Designing a nanobody against the bacterial toxin RelE

This site on the addiction module toxin RelE posed a problem of mixed chemistry. Along its helices, acidic glutamates and basic arginines lay among nonpolar side chains, while a neighboring strand offered a tryptophan and backbone groups able to form hydrogen bonds. A binder had to cover greasy surface while accommodating charges of both signs, which are costly to remove from water.

The target sequence was: MAGDPTAWTVEWHTTASGQRPLRTFLEGLAGRNREEAIALIELVGRWGNQLRPPRSKPLGGRLFESRGHDVRIFYTFRPGRRIVLLDGLVKKRDQIPHDVLALVRRYQSEAEATSAR

The starting nanobody (VHH) was: QVQLQESGGGLVQAGGSLKLSCTASGLTLSKYSTGWFRQIARKKREFVASISGYFGDTNYLDSVKGRFIISRDDAKNTLYLQMNSLKPEDTAVYYCAALVPTLESEIVIPYYYWGQGTQVTVSS

Predicted structure:
Amino acid sequence: MAGDPTAWTVEWHTTASGQRPLRTFLEGLAGRNREEAIALIELVGRWGNQLRPPRSKPLGGRLFESRGHDVRIFYTFRPGRRIVLLDGLVKKRDQIPHDVLALVRRYQSEAEATSAR
Amino acid sequence: QVQLQESGGGLVQAGGSLKLSCTASGLTLSKYSTGWFRQIARKKREFVASISGYFGDTNYLDSVKGRFIISRDDAKNTLYLQMNSLKPEDTAVYYCAALVPTLESEIVIPYYYWGQGTQVTVSS
Repeated sequence: MAGDPTAWTVEWHTTASGQRPLRTFLEGLAGRNREEAIALIELVGRWGNQLRPPRSKPLGGRLFESRGHDVRIFYTFRPGRRIVLLDGLVKKRDQIPHDVLALVRRYQSEAEATSAR
Repeated sequence: QVQLQESGGGLVQAGGSLKLSCTASGLTLSKYSTGWFRQIARKKREFVASISGYFGDTNYLDSVKGRFIISRDDAKNTLYLQMNSLKPEDTAVYYCAALVPTLESEIVIPYYYWGQGTQVTVSS
């Protein structure tokens, strides 16, 4: 039978050089952090823009943070019920490092420019 | 081989209760989002309730909130749906489902496993 009518298409951001920052992040994880990251990705794909706190936090400018206990996953929305996974972080403090956020904003801009067509 | 098997359906009078079970083999239910869907005659399959794997968050169709309770027994690899205060409009075939994300492609694609369904009939 037909699946979930609210399903979102979830994509890895791919840089111009072909790197996939979130996929690389996930591949470097083990144990509970990996399980948590996979669970967050599933929740983002299942719920999309209906994912609520504490699992989702808007960061402004259509940038979002999916939040586990230790893992953060950054994502943005694109037309056509698409979600682009930008990067991830195992947080050691409450605040996201400024340089990480700047990098994620750059990835967001790249993803938005690529899917302009 | 993944299999999901529902049980616990049957005929019950309005106001009554039933508890559905879904036992999985080939898949650890607690690792994935799992849930219940139903198909009312001549209508599309609709979401009823879910429980997320890692975090354990539950979600419900508005019309069943407060009446239905989803739960999971990890030791038995079994998903449950306690259905209370049943109404004739709850009559449907109830399906167990598990959502498994596929992380191997350009796109993260969910793969759904479905049970065969169990009939629930609520008489007035």

Residues were numbered sequentially along each chain, without an antibody numbering scheme. All structures and effects on binding came from computational prediction, and none was measured.

In the starting model, the binder's CDR2 loop lay against the helical surface around target E36 and A39, and its CDR3 loop reached the strand carrying target V10 and W12. Each trial was built on, and compared with, the baseline, meaning the best design up to that point.

1. Y54I and L99K, introduced together, were strongly disfavored by the calculation. In the starting design, binder Y54 in CDR2 hydrogen-bonded to target R32 and E36 and lay against E35, E36 and A39, while binder L99 in CDR3 touched target E42. A lysine might have seemed a natural partner for that glutamate, but the variant could not be placed reliably on the target. The loss could not be assigned to either substitution, and both were discarded.

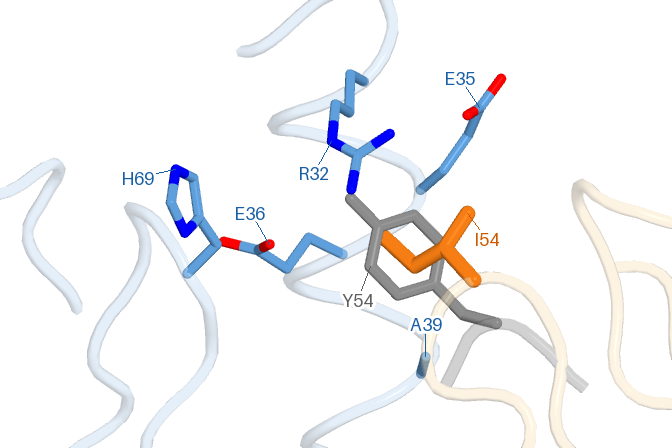
Y54I is shown near target R32, E35, E36 and A39, with the old side chain gray, the new one orange and target residues blue. Each close-up shows one of several predicted models, with close polar atoms joined by dashes; the text follows the consensus of the predictions, so the two can differ.

2. The pair D57Y and L99K was predicted to weaken binding greatly. Binder D57 had formed a salt bridge with target R55, which a neutral tyrosine could not reproduce. No trustworthy model of the new complex emerged. Suspicion fell on L99K because it was shared with the first trial, although its partner could have been harmful in each case. The starting design remained the baseline.

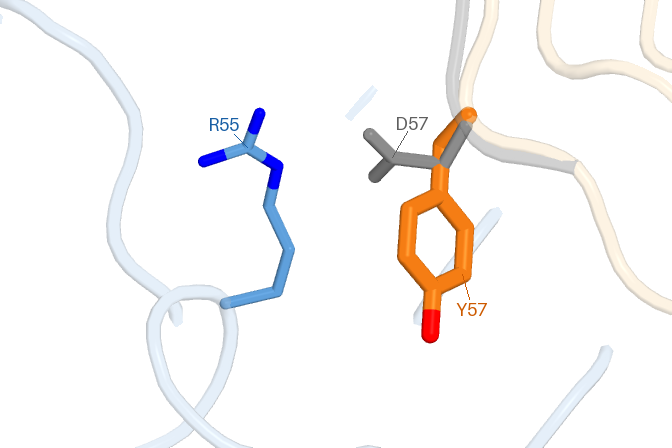
D57Y is shown beside target R55, with the variant laid onto the earlier design's pose.

3. The CDR3 substitution E104G was computed to be favorable. Binder E104 had only grazed target R23, whereas the glycine made backbone hydrogen bonds to target W12 and R23. Next door, binder S105 exchanged a backbone hydrogen bond to target W12 for one to R20. Binder I107 gained contact with target V10 and binder Y112 with target P5, while binder L103 left target I38. Glycine permits backbone angles that other residues resist, which probably let the loop settle better. E104G entered the baseline.

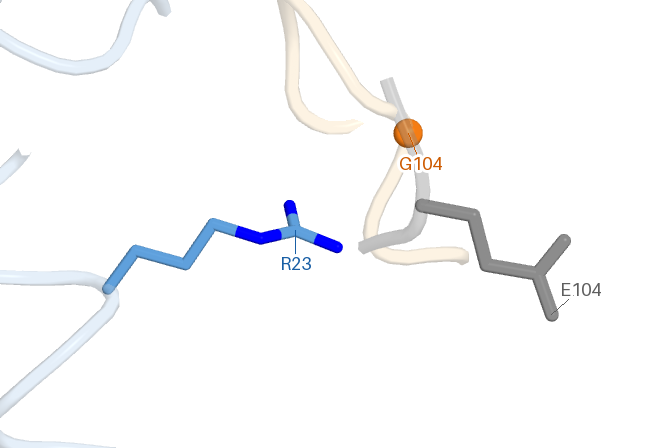
E104G is shown next to target R23.

4. Y54G was predicted to weaken binding. The tyrosine had rested on target E35, E36 and A39, but glycine made only glancing contact with R32 and H69. Binder S33 gained packing against target E42 and binder L103 against target L26, while binder Y112 lost target P5. The gains apparently did not replace the surface covered by the ring, and the tyrosine stayed.

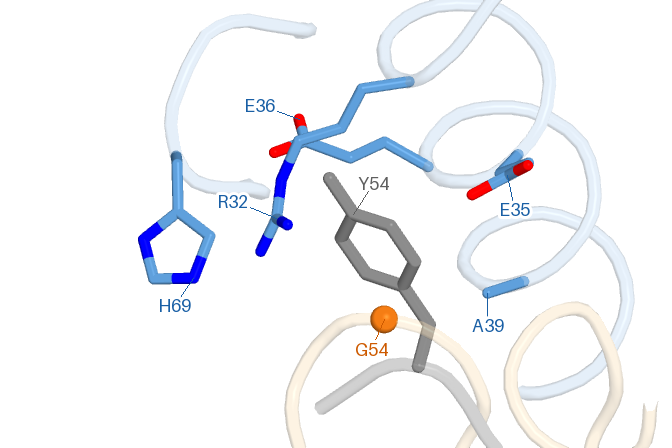
Y54G is shown with target R32, E35, E36, A39 and H69.

5. F55L with I107R left predicted binding about the same. Binder F55 had touched target E36, A39, L40, L43, R55, G68 and H69, and leucine retained E36, A39, L40 and R55, with binder S52 taking up target L43. Binder R107 kept the isoleucine's contact with target E11 but lost V10. A smaller nonpolar side chain at position 55 thus seemed tolerable, at least in this pairing. Neither substitution was kept.

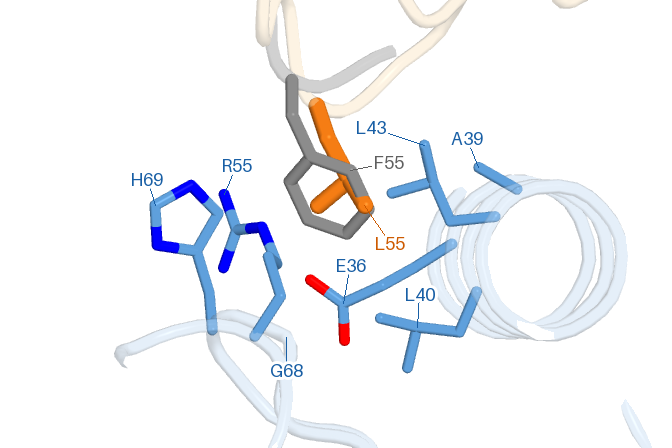
F55L is shown among target E36, A39, L40, L43 and R55.

6. Combining Y54N and L99R was computed to be highly unfavorable. Binder Y54 had covered target E35, E36 and A39, and binder L99 lay against both target E42 and R46. The variant's position was too uncertain to read new contacts. Repulsion from target R46 could explain why every variant with a positive residue at 99 fared so poorly, but each also carried another substitution. The baseline stood.

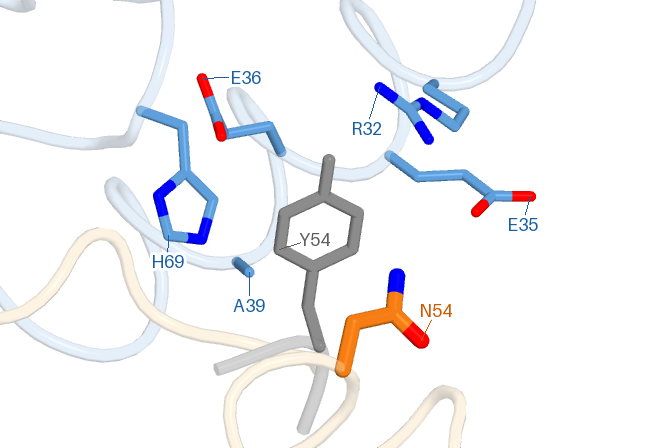
Y54N is shown on the earlier design's pose, near target R32, E35, E36 and A39.

7. L103F and P110F, both in CDR3, were together predicted to strengthen binding. Binder L103 had touched target W12, and phenylalanine extended this to L26, I38 and I41, with a backbone hydrogen bond to R23. Binder P110 had scarcely reached target P5, whereas F110 lay against P5, V10, E42 and G45. Binder S33 traded its hydrogen bond to target E42 for simple packing. The larger rings plausibly buried nonpolar surface that had been left uncovered, though their separate contributions were unknown. Both joined the baseline.

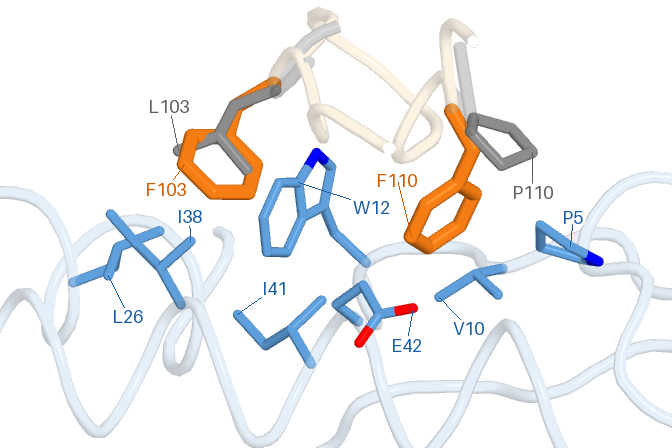
L103F and P110F are shown with target P5, V10, W12, L26, I38, I41 and E42.

8. Y54F plus D57E was neutral in the calculation. Without its hydroxyl, binder residue 54 lost a hydrogen bond to target E36, but the ring stayed against E35 and E36 and also met R32. Binder E57 preserved the salt bridge to target R55 and added some packing against it. Each substitution conserved the main chemistry of its position, which probably explained the small response. Neither was carried forward.

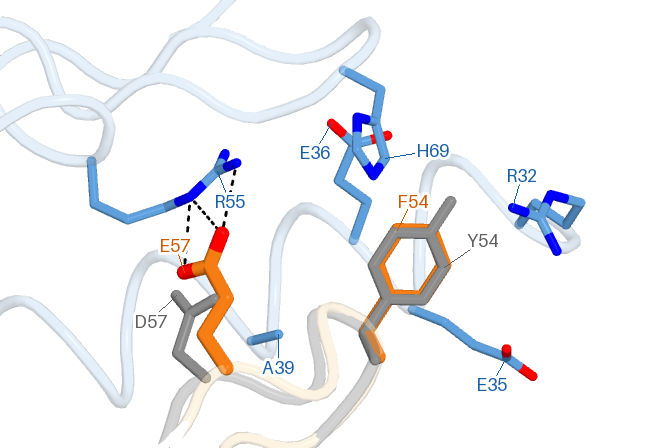
Y54F and D57E are shown near target R32, E35, E36 and R55.

9. Y54F alone made no appreciable difference to predicted binding. The hydrogen bond to target E36 again disappeared, while the phenylalanine contacted target R32, E35, E36 and H69. Set beside the glycine of trial 4, this suggested that the ring's bulk mattered more than its hydroxyl. An exposed hydrogen bond often adds little, because water can supply a similar one. The baseline kept Y54.

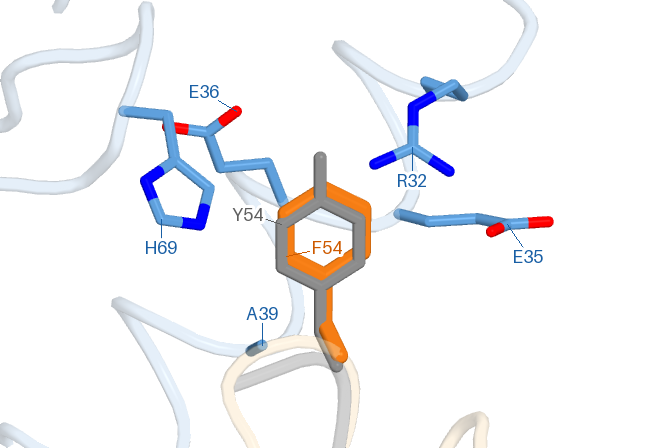
Y54F is shown beside target R32, E35, E36, A39 and H69.

10. N59V was neither favored nor disfavored by the calculation. At this CDR2 position, valine leaned on target W47 as asparagine had. Elsewhere, binder S33 switched from packing on target E42 back to hydrogen bonding, and binder S50 gained a hydrogen bond to target R46. Neither these shifts nor a greasier neighbor for the tryptophan brought an evident net benefit, so N59 remained.

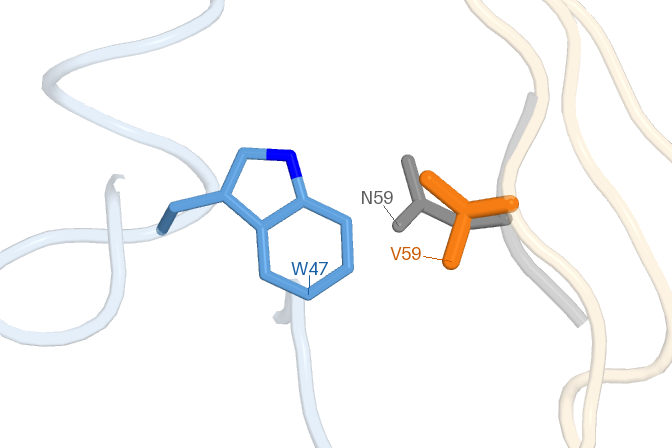
N59V is shown against target W47.

11. Y54G together with E106D was disfavored by the calculation. Glycine at binder position 54 had no persistent contact with the target, giving up the tyrosine's packing on E35 and E36 and its hydrogen bond to E36. Binder D106 retained the backbone-to-backbone hydrogen bond with target W12 and added a salt bridge to R20, and binder F110 reached target I41. Given trial 4, the missing ring was the likelier cause. The pair was dropped.

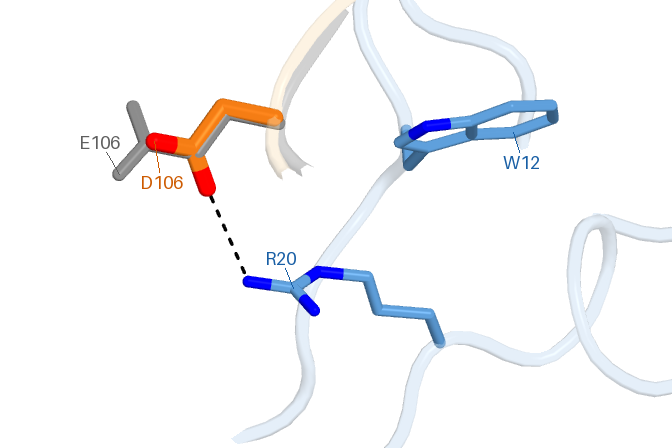
E106D is shown with target W12 and R20.

12. Y54G by itself, now on the baseline containing F103 and F110, was computed to be unfavorable. The contacts with target E35 and E36 vanished, and the new ones, a hydrogen bond from binder S33 to target R46 and packing of binder F110 on target I41, did not compensate. Removing the ring was therefore sufficient for a predicted loss without E106D. The baseline was unchanged.

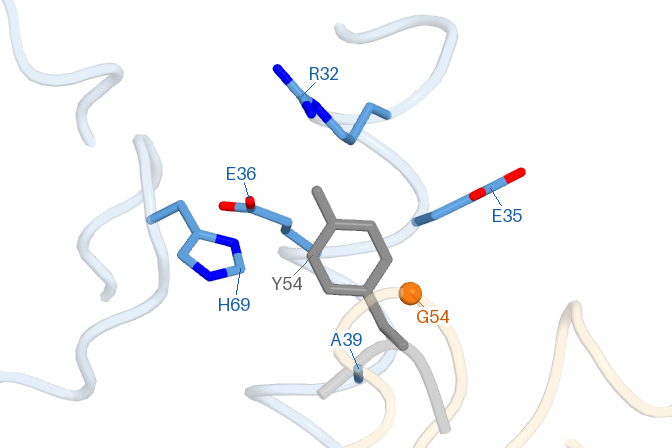
Y54G is shown near target R32, E35, E36, A39 and H69.

13. F55K and I107L were jointly predicted to weaken binding sharply. Binder F55 had occupied a broad patch around target A39, L40 and L43, where lysine found no stable contact, and neighboring binder Y54 lost its hydrogen bond to target E36. Binder L107 held target E11 but not V10. Because that same change in contacts at 107 had been tolerated in trial 5, the lysine was the stronger suspect, its charge ill suited to a nonpolar patch bordered by target R55. Both were rejected.

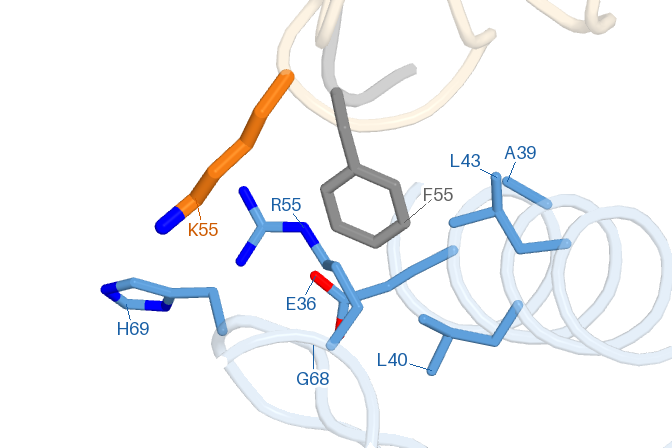
F55K is shown with target E36, A39, L40, L43 and R55.

14. Y54F combined with P101S was favored by the calculation. Binder P101 in CDR3 had only brushed target I38, whereas serine packed against target E42 and hydrogen-bonded to it. Binder F54 made the contacts seen in trial 9. Binder S52 gained target L43, while binder S33 lost packing on target E42 and binder F103 on target I41. Since Y54F alone had been neutral on this baseline, the gain probably came from the serine, although it was not tried alone. Both substitutions were carried forward.

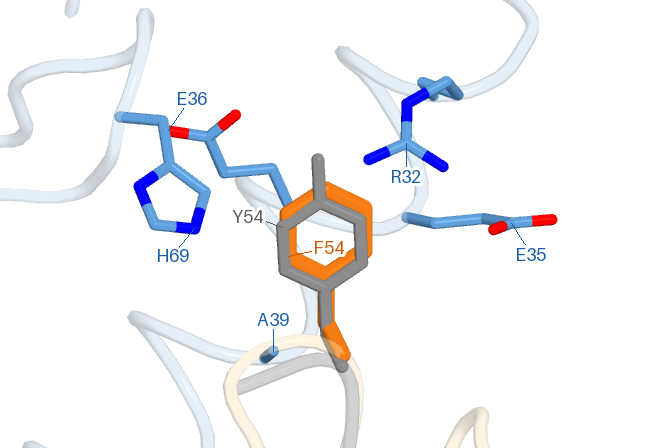
Y54F is shown among target R32, E35, E36, A39 and H69.

15. S33K, in CDR1, was computed to be strongly unfavorable. The serine had made little contact with target E42. Lysine formed a salt bridge with that glutamate, but also brought its positive charge close to target R46. Binder S52, I107 and F110 lost contact with target L43, V10 and G45, respectively, although binder K31 gained target E35. Repulsion and the disturbance from a longer side chain likely outweighed the new ion pair, and S33 was retained.

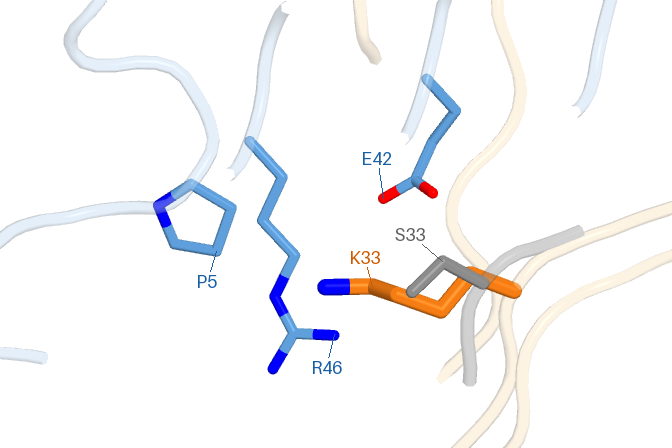
S33K is shown with target P5, E42 and R46.

16. With N59Y and E106D, predicted binding was essentially unchanged. Binder Y59 kept the asparagine's contact with target W47 and extended to L43. Binder E106 already had both the backbone hydrogen bond to target W12 and the salt bridge to R20 in this baseline, and aspartate reproduced them. The added reach at 59 gave no apparent advantage in this pairing, and neither substitution was adopted.

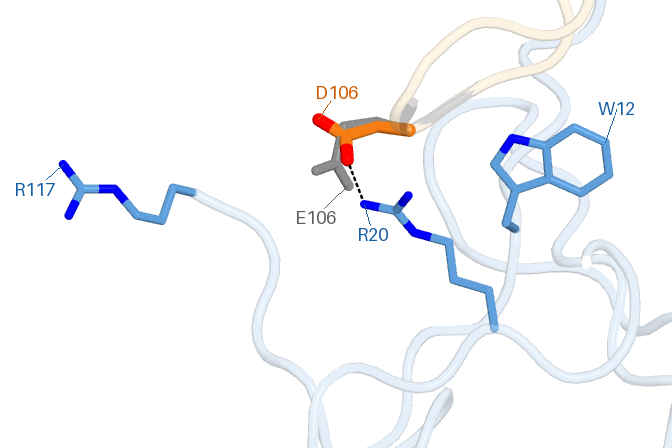
E106D is shown near target W12, R20 and R117.

17. S52R and F55N, both in CDR2, were heavily disfavored by the calculation. Binder S52 had touched target L43, and binder F55 had covered the surrounding patch, including A39, L40 and R55. No dependable binding geometry was found for the variant. Replacing the ring with a small polar amide or crowding in an arginine could each have disrupted this surface, and the trial did not separate them. The baseline was kept.

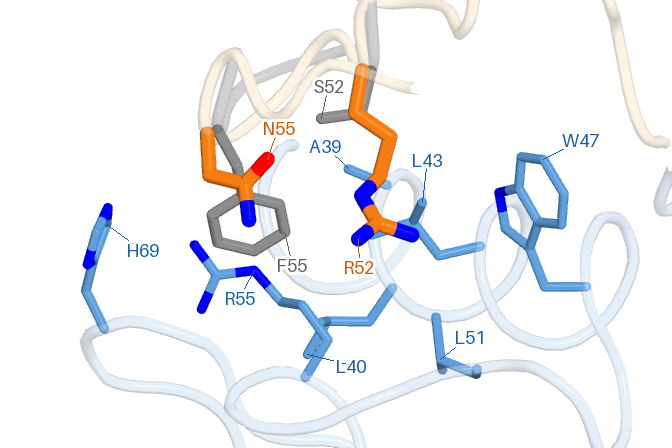
F55N and S52R are shown on the earlier design's pose, near target A39, L40, L43, W47 and R55.

The best design overall came from trial 14 and carried Y54F, P101S, L103F, E104G and P110F. The calculation favored it far above the starting nanobody, and its interface was modelled with confidence.

Its sequence was: QVQLQESGGGLVQAGGSLKLSCTASGLTLSKYSTGWFRQIARKKREFVASISGFFGDTNYLDSVKGRFIISRDDAKNTLYLQMNSLKPEDTAVYYCAALVSTFGSEIVIFYYYWGQGTQVTVSS

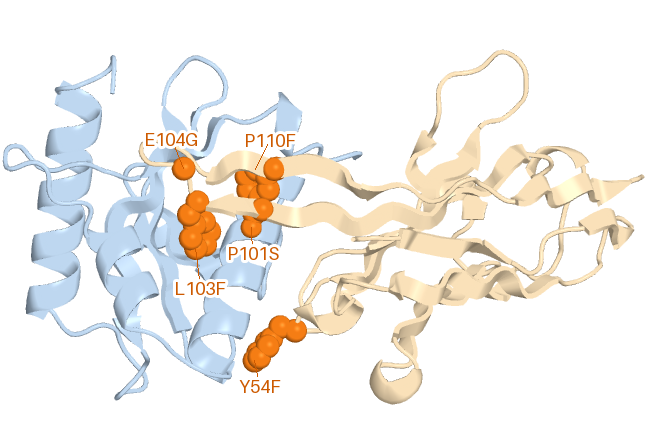
The whole final complex is shown with the target pale blue, the binder pale orange and the side chains that differ from the start as orange spheres.

In CDR3, the predictions favored backbone hydrogen bonding flanked by large nonpolar side chains. Binder E106 and V108 paired with the backbone of target W12 and V10, and glycine at 104 bonded to target W12 and R23. Phenylalanines at 103 and 110, favored as a pair, covered the patches around target W12, L26 and I38 and around target P5 and V10. A small hydrogen-bond donor at 101 appeared to suit target E42, and either acidic residue at 106 could reach target R20.

In CDR2, the predictions favored an aromatic ring at 54, with or without a hydroxyl, and a nonpolar side chain at 55 over target A39 and L40. An acidic residue at 57 matched target R55, while position 59, against target W47, tolerated varied side chains.

The predictions argued against glycine at binder position 54 and lysine at 33. Less certainly, because they were tried only in pairs, lysine or asparagine at 55, arginine at 52 and positive residues at 99 were also best avoided. Target E42 had R46 close by, and the designs favored by the calculation met it with neutral side chains.